Researcher: The target is a cell wall hydrolase SleB domain-containing protein from Pseudomonadota.

Target sequence: MLMHAVAANDTKQRELTCLAKNVYYEARGEPLEGQFGVAEVTMNRVVDSRYPGTICEVVYQQRWDYLRKRNVGAFSWTEFDMVEEPQGRAWTTAMSVADAAFHGRRTQMLQGAVHYHAEHIQPSWSRGKEPVARIGRHTFYR

Starting minibinder: MKLAEEVKEAIEEAIKNGEKNLLIEAEATEEEVKEVKKALSKMFKKTGSDKDKPSYKLGAYEIYKIAYDPDGELRIYIKKI

Modeller: Every structure and every effect on binding described here comes from computation, not from experiment.

Researcher: Binder E13, in the first helix, rests against target R70 and hydrogen-bonds to the backbone of N71. Is E13->D predicted to be beneficial, detrimental or neutral?

Modeller: Neutral. The shorter aspartate trades R70 for target W64 and adds a hydrogen bond to N71, but binder E19 loses its hold on N71. The changes probably cancel, and the starting design remains the template for further mutations.

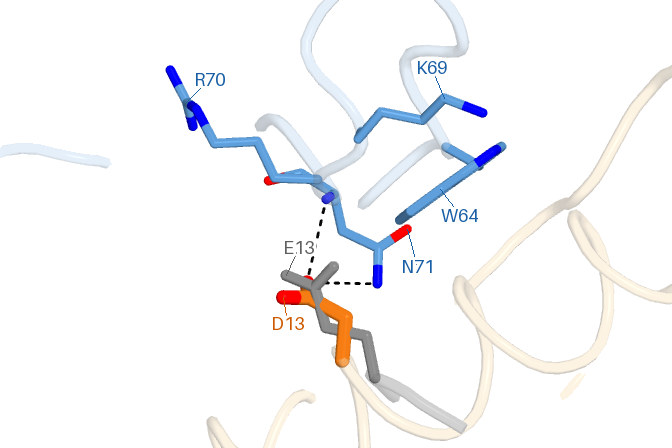
E13->D near target W64, R70 and N71, with the old side chain gray, the new one orange and target residues blue. Each close-up shows one of several predicted models, with close polar atoms joined by dashes; the text counts only contacts that most of the models share.

Researcher: In the same helix, E6 hydrogen-bonds to target W64, lies against Y66 and forms a salt bridge with K69. Can the E6->R mutant out-bind the template?

Modeller: No, it is predicted to fall short, and it has no reliable placement on the target. Arginine probably turns the attraction to K69 into repulsion.

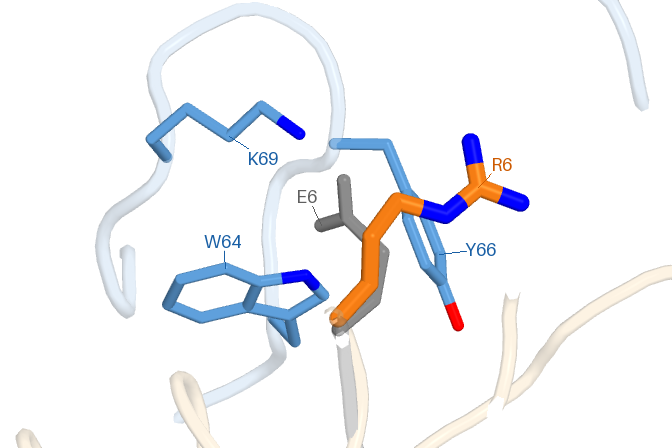
E6->R laid onto the template's pose, with target W64, Y66 and K69.

Researcher: R75, in the binder's fifth strand, lies against target R50. Does R75->H make a better binder?

Modeller: No, a worse one by prediction, with an uncertain pose. Histidine may be too short to lie along R50 as arginine does.

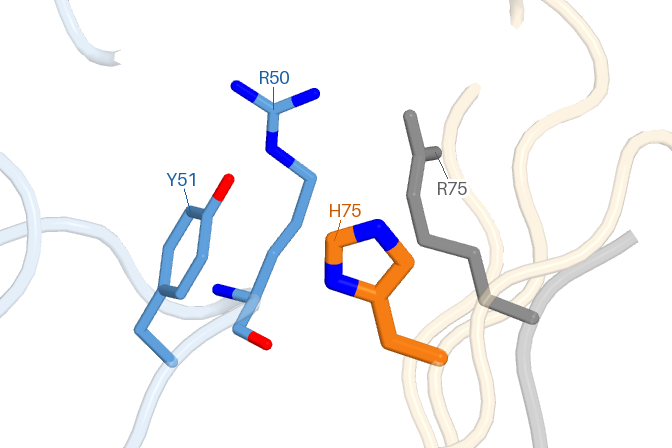
R75->H with target R50 and Y51.

Researcher: E25, in the binder's first strand, has a salt bridge to target R63 and a backbone hydrogen bond to Y66. Would E25->Q make binding worse or better?

Modeller: Worse, the prediction says, and the complex is poorly defined. Glutamine keeps the shape but drops the charge, which suggests that attraction to R63 matters.

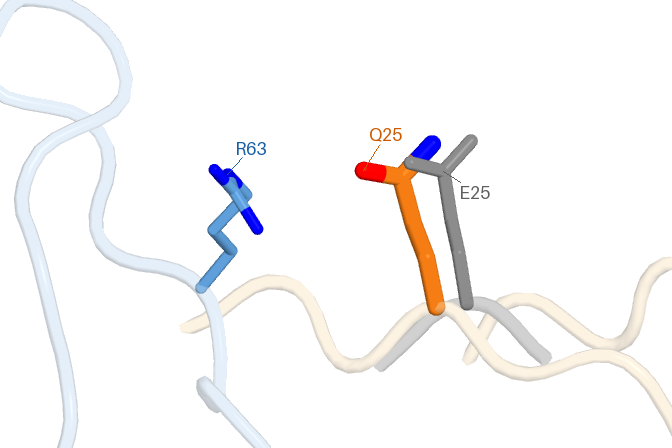
E25->Q with target R63.

Researcher: Back to binder E6, beside target W64, Y66 and K69. If E6->K were the only difference, would binding stay the same?

Modeller: No, it is expected to decrease, and no trustworthy pose emerges. Like arginine, lysine would bring a positive charge up to K69. E6 stays.

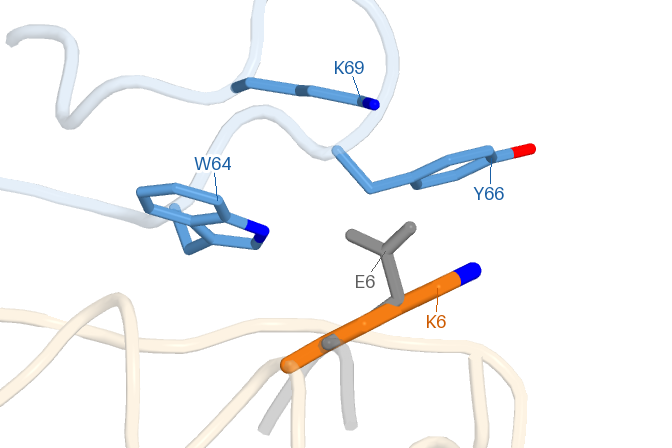
E6->K with target W64, Y66 and K69.

Researcher: A14, in the binder's first helix, only grazes target N71. Which label fits A14->M: beneficial, detrimental or neutral?

Modeller: Beneficial, as modelled. Methionine also just brushes N71, and binder E13 loses its contacts with R70 and N71, so the contacts don't explain the gain. This mutant becomes the template.

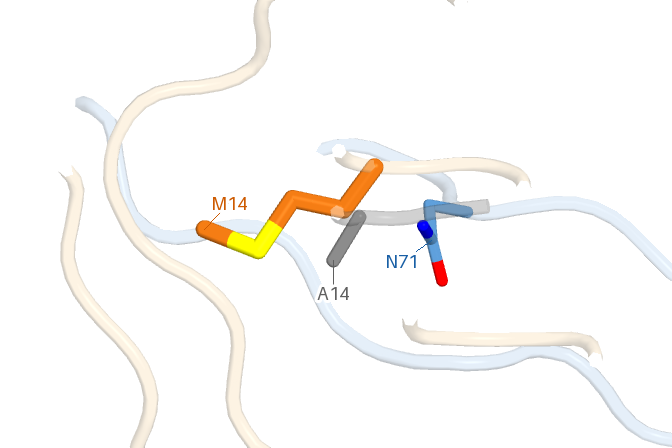
A14->M with target N71.

Researcher: L22, in the binder's first strand, nestles against target Q62, R63 and N71. Can L22->A out-bind the new template?

Modeller: No, its predicted binding falls far short, with no dependable pose. A methyl group probably leaves a gap where leucine filled the space between binder and target.

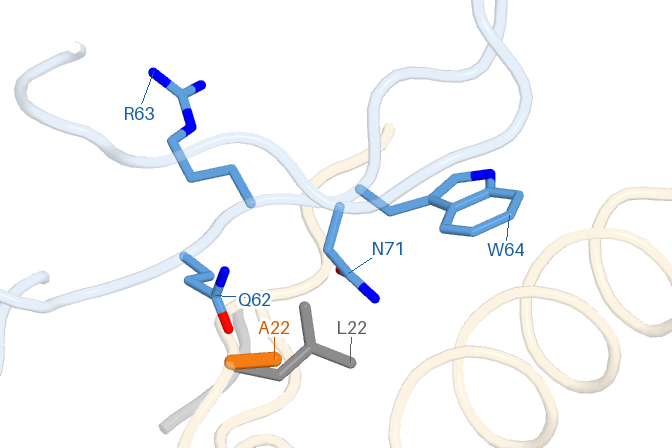
L22->A with target Q62, R63, W64 and N71.

Researcher: Binder M14 makes only that glancing contact with target N71. Does M14->Y improve the binder?

Modeller: No, it is computed to make it worse. Tyrosine skims target Q62 and N71. Binder K20 reaches target Y60 and binder N21 hydrogen-bonds to Q61, but binder E19 loses both Q62 and N71. The rigid ring may displace E19 where flexible methionine leaves it room, so M14 stays.

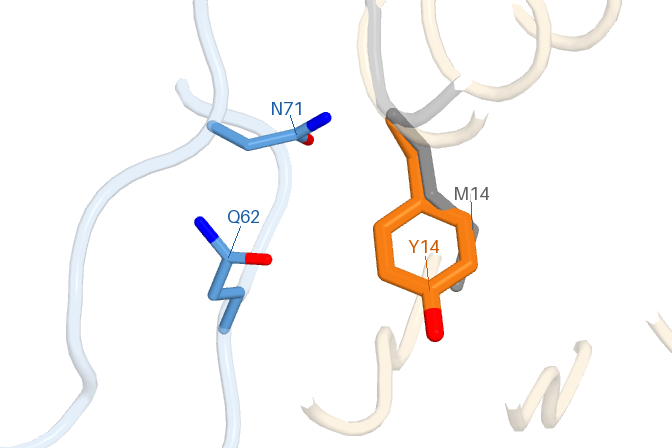
M14->Y with target Q62 and N71.

Researcher: K65, in the binder's fourth strand, hydrogen-bonds to the backbone of target S49. Would K65->F make binding worse or better?

Modeller: Far worse, by prediction, and the binder's position becomes unclear. Phenylalanine cannot donate that hydrogen bond, and its ring may crowd the target's loop.

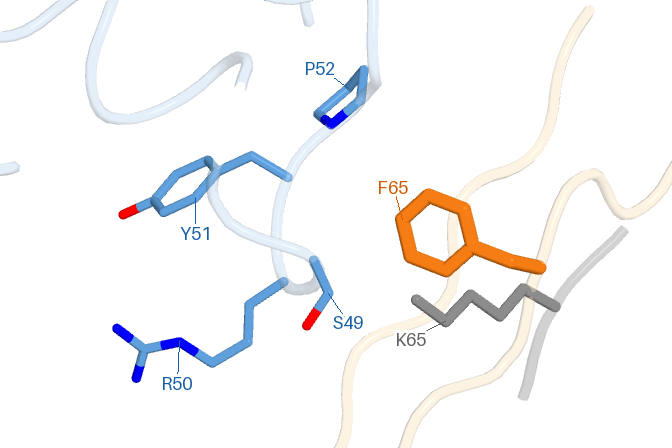
K65->F with target S49, R50, Y51 and P52.

Researcher: With K65->L instead, at that same contact with target S49, would binding match the template's?

Modeller: No, it is predicted to drop steeply, again without a settled pose. Since a smaller hydrophobic residue fares badly too, the loss of lysine's long, charged hydrogen-bond donor is a likelier cause than ring bulk.

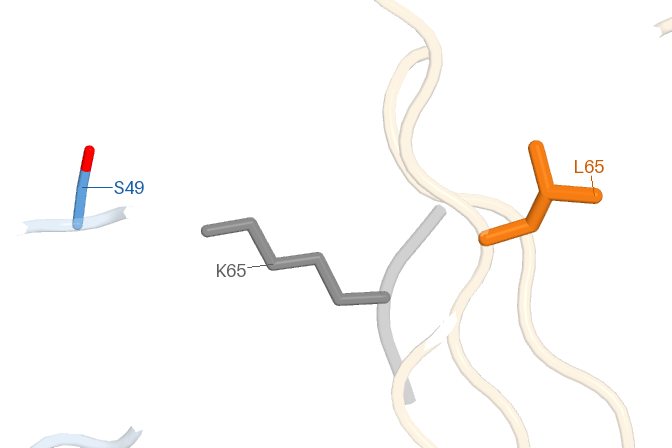
K65->L laid onto the template's pose, with target S49.

Researcher: Binder L22 still sits against target Q62, R63 and N71. Is L22->Y beneficial, detrimental or neutral?

Modeller: Strongly detrimental in the prediction, which finds no convincing arrangement. Taken with alanine, this suggests a space sized for leucine, which alanine underfills and tyrosine overfills.

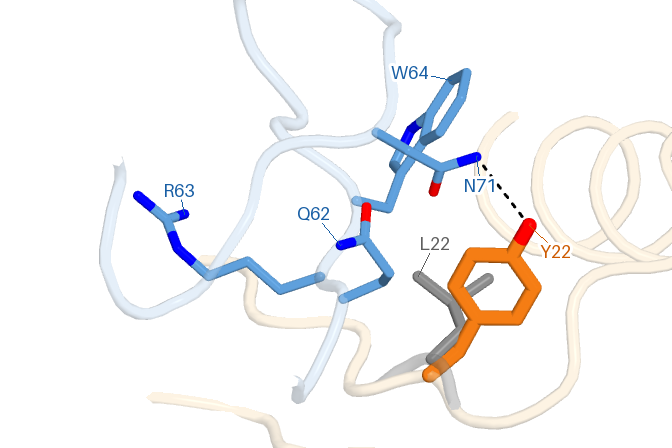
L22->Y with target Q62, R63, W64 and N71.

Researcher: A10, in the binder's first helix, touches target W64 and has a backbone hydrogen bond to N71. Can A10->L out-bind the template?

Modeller: No, it is expected to fall well short, and its docking is uncertain. The helix comes very close to the target here, so leucine probably pushes the two apart.

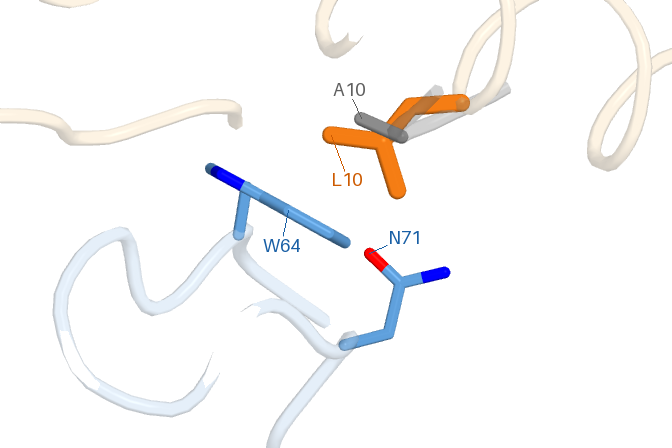
A10->L with target W64 and N71.

Researcher: Binder N21, in the first strand, hydrogen-bonds to the backbone of target E57, touches Q61 and pairs backbone to backbone with Q62. Binder Y77, in the fifth strand, lies against target R50 and hydrogen-bonds to its backbone. Does N21->L/Y77->F make a better binder?

Modeller: Yes, it is predicted to. Both side-chain hydrogen bonds go, but L21 rests on E57 and Q61 and keeps the Q62 pairing, F77 stays against R50, and binder L23 gains contact with target R63. Nonpolar side chains may suit this patch because they cost less to strip of water, though neither mutation can be credited alone. Both enter the template.

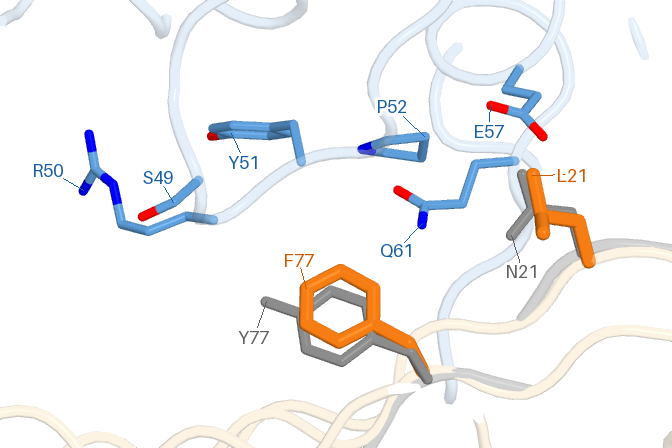
N21->L/Y77->F with target S49, R50, Y51, P52, E57 and Q61.

Researcher: Binder A10 is still next to target W64 and N71. Would A10->Q make binding worse or better?

Modeller: Much worse, as computed, with no clear pose. Polar glutamine and nonpolar leucine both lose heavily, which points to size as the problem.

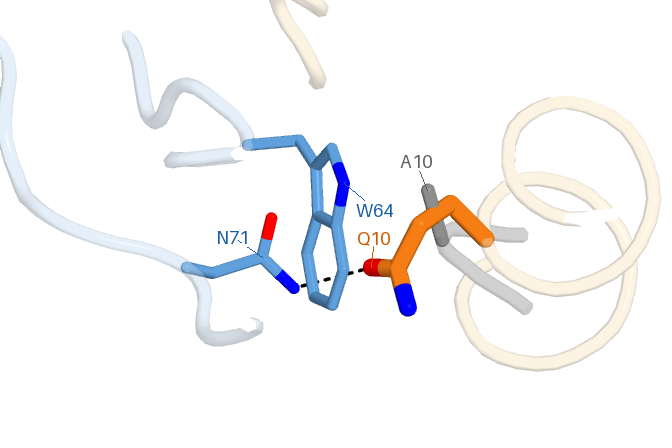
A10->Q with target W64 and N71.

Researcher: Binder E6 hydrogen-bonds to target W64, touches Y66 and forms its salt bridge with K69, while binder L21 contacts E57, Q61 and Q62. Would E6->D/L21->A leave binding the same?

Modeller: No, a large decrease is predicted. D6 keeps the salt bridge and touches W64 and Y66, but loses the hydrogen bond. A21 keeps Q61 and Q62 but no longer reaches E57, and binder E13 shifts from target W64 to R70. Lost reach at either shortened position could be responsible, so both mutations are dropped.

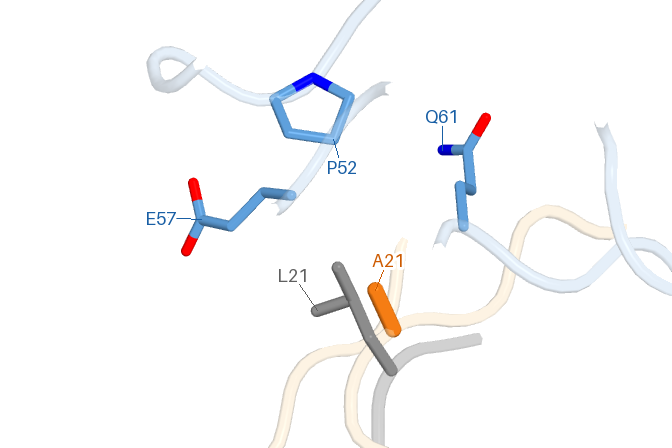
L21->A with target P52, E57 and Q61.

Researcher: Binder R75 lies against target R50, bringing like charges close together. How would you label R75->A?

Modeller: Highly detrimental by prediction, and the pose is in doubt. Removing the positive charge brings no net benefit with either alanine or histidine. Arginines can stack despite their charges, and that broad contact may outweigh the repulsion.

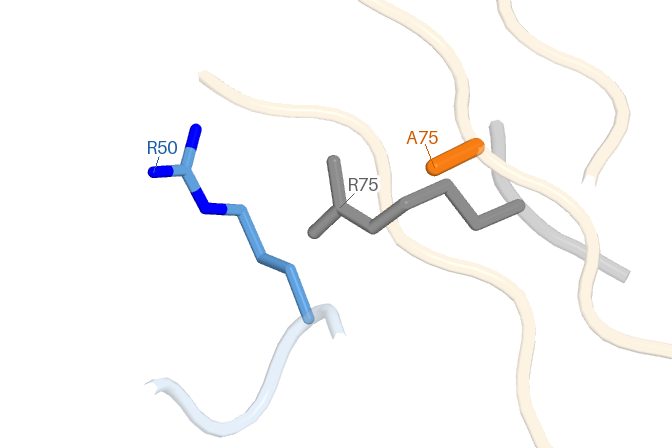
R75->A with target R50.

Researcher: E19, in a binder loop, touches target Q62 and N71 and hydrogen-bonds to N71. Can E19->L out-bind the template?

Modeller: No, the modelled binding falls short. Leucine touches both residues but cannot make the hydrogen bond. Binder E13 picks up R70 and a hydrogen bond to N71, while binder L23 loses R63. These target amides probably prefer a polar partner at position 19.

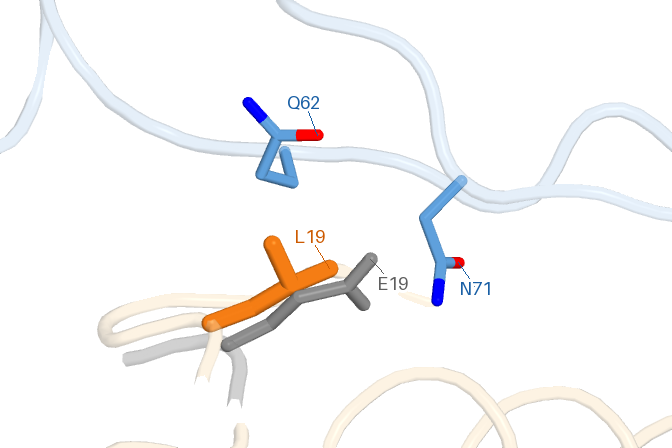
E19->L with target Q62 and N71.

Researcher: L23, in the binder's first strand, touches target Q61 and R63 and pairs its backbone with Q62 and W64. Does L23->V make a better binder?

Modeller: Yes, a far better one by prediction. Valine keeps Q61 and the Q62 pairing, gives up R63 and the W64 pairing, and meets target P52. Binder L21 and F77 now reach P52 too. Valine is compact and suits strands, so it probably lets these side chains close around the proline as a hydrophobic cluster. This mutant is the new template.

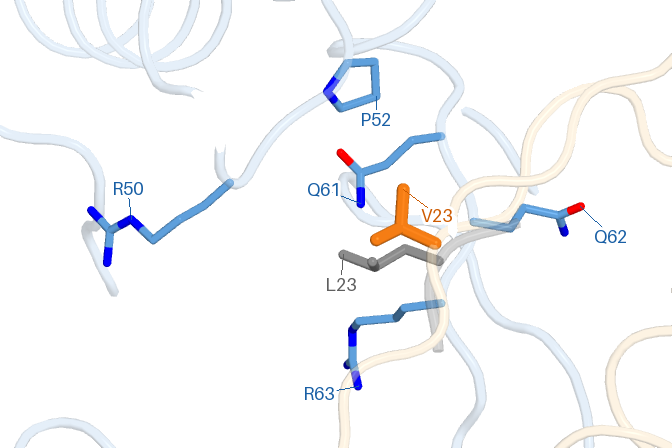
L23->V with target R50, P52, Q61, Q62 and R63.

Researcher: Binder K53, in a loop, and A67, in the fourth strand, have no consistent contact with the target. Would K53->R/A67->L make binding worse or better?

Modeller: Neither, as far as the prediction can tell. R53 still has no regular partner, and L67 touches target S49. That contact with a small polar residue probably adds little, and the template is unchanged.

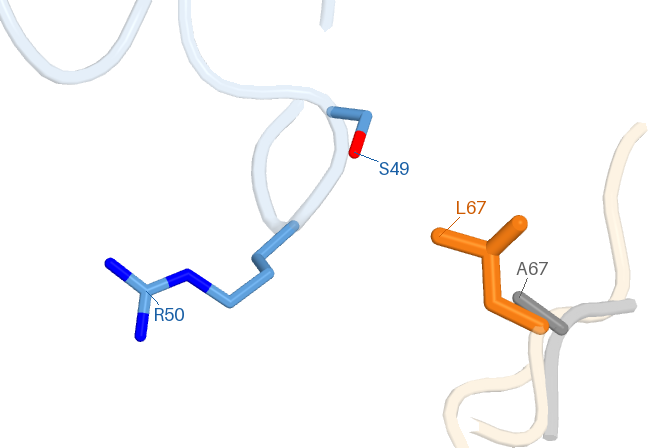
A67->L with target S49 and R50.

Researcher: Which design is best overall?

Modeller: The one carrying A14->M/N21->L/L23->V/Y77->F. It is predicted to bind far better than the starting design, with a confidently modelled interface.

Its sequence: MKLAEEVKEAIEEMIKNGEKLLVIEAEATEEEVKEVKKALSKMFKKTGSDKDKPSYKLGAYEIYKIAYDPDGELRIFIKKI

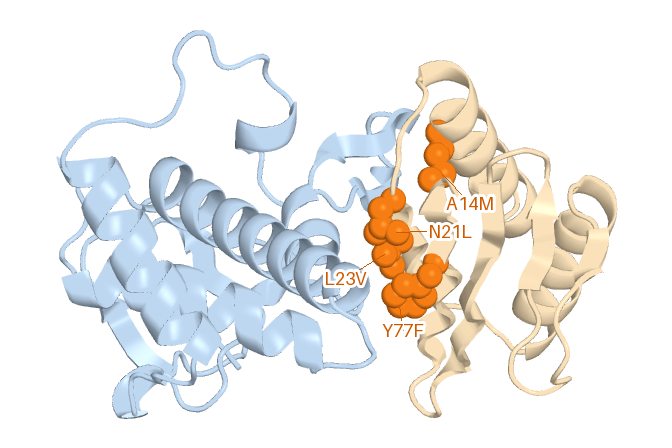
The final complex, with the target pale blue, the binder pale orange and the side chains that differ from the start as orange spheres.

Researcher: What does this target want from a binder?

Modeller: The predictions favor a binder strand that pairs its backbone with target Q62, with leucine at position 22 against Q62, R63 and N71. They also favor a nonpolar cluster around target P52, made of binder L21, a compact V23 and F77, although L21 and F77 were only introduced together.

On the binder's helix, they favor a tiny residue at 10 against target W64, and glutamate at 6 to reach W64 and K69. Methionine is preferred at 14, for unclear reasons. Elsewhere, they favor binder E19 hydrogen-bonding to target N71, and the long basic side chains of binder K65 and R75 against target S49 and R50. Glutamate also beats glutamine at binder position 25, though its salt bridge to R63 is not seen in the final model.

They argue against a positive charge at binder position 6, bulk at 10, a much smaller or larger residue at 22, a shorter one at 75, and hydrophobic replacements at 19 or 65.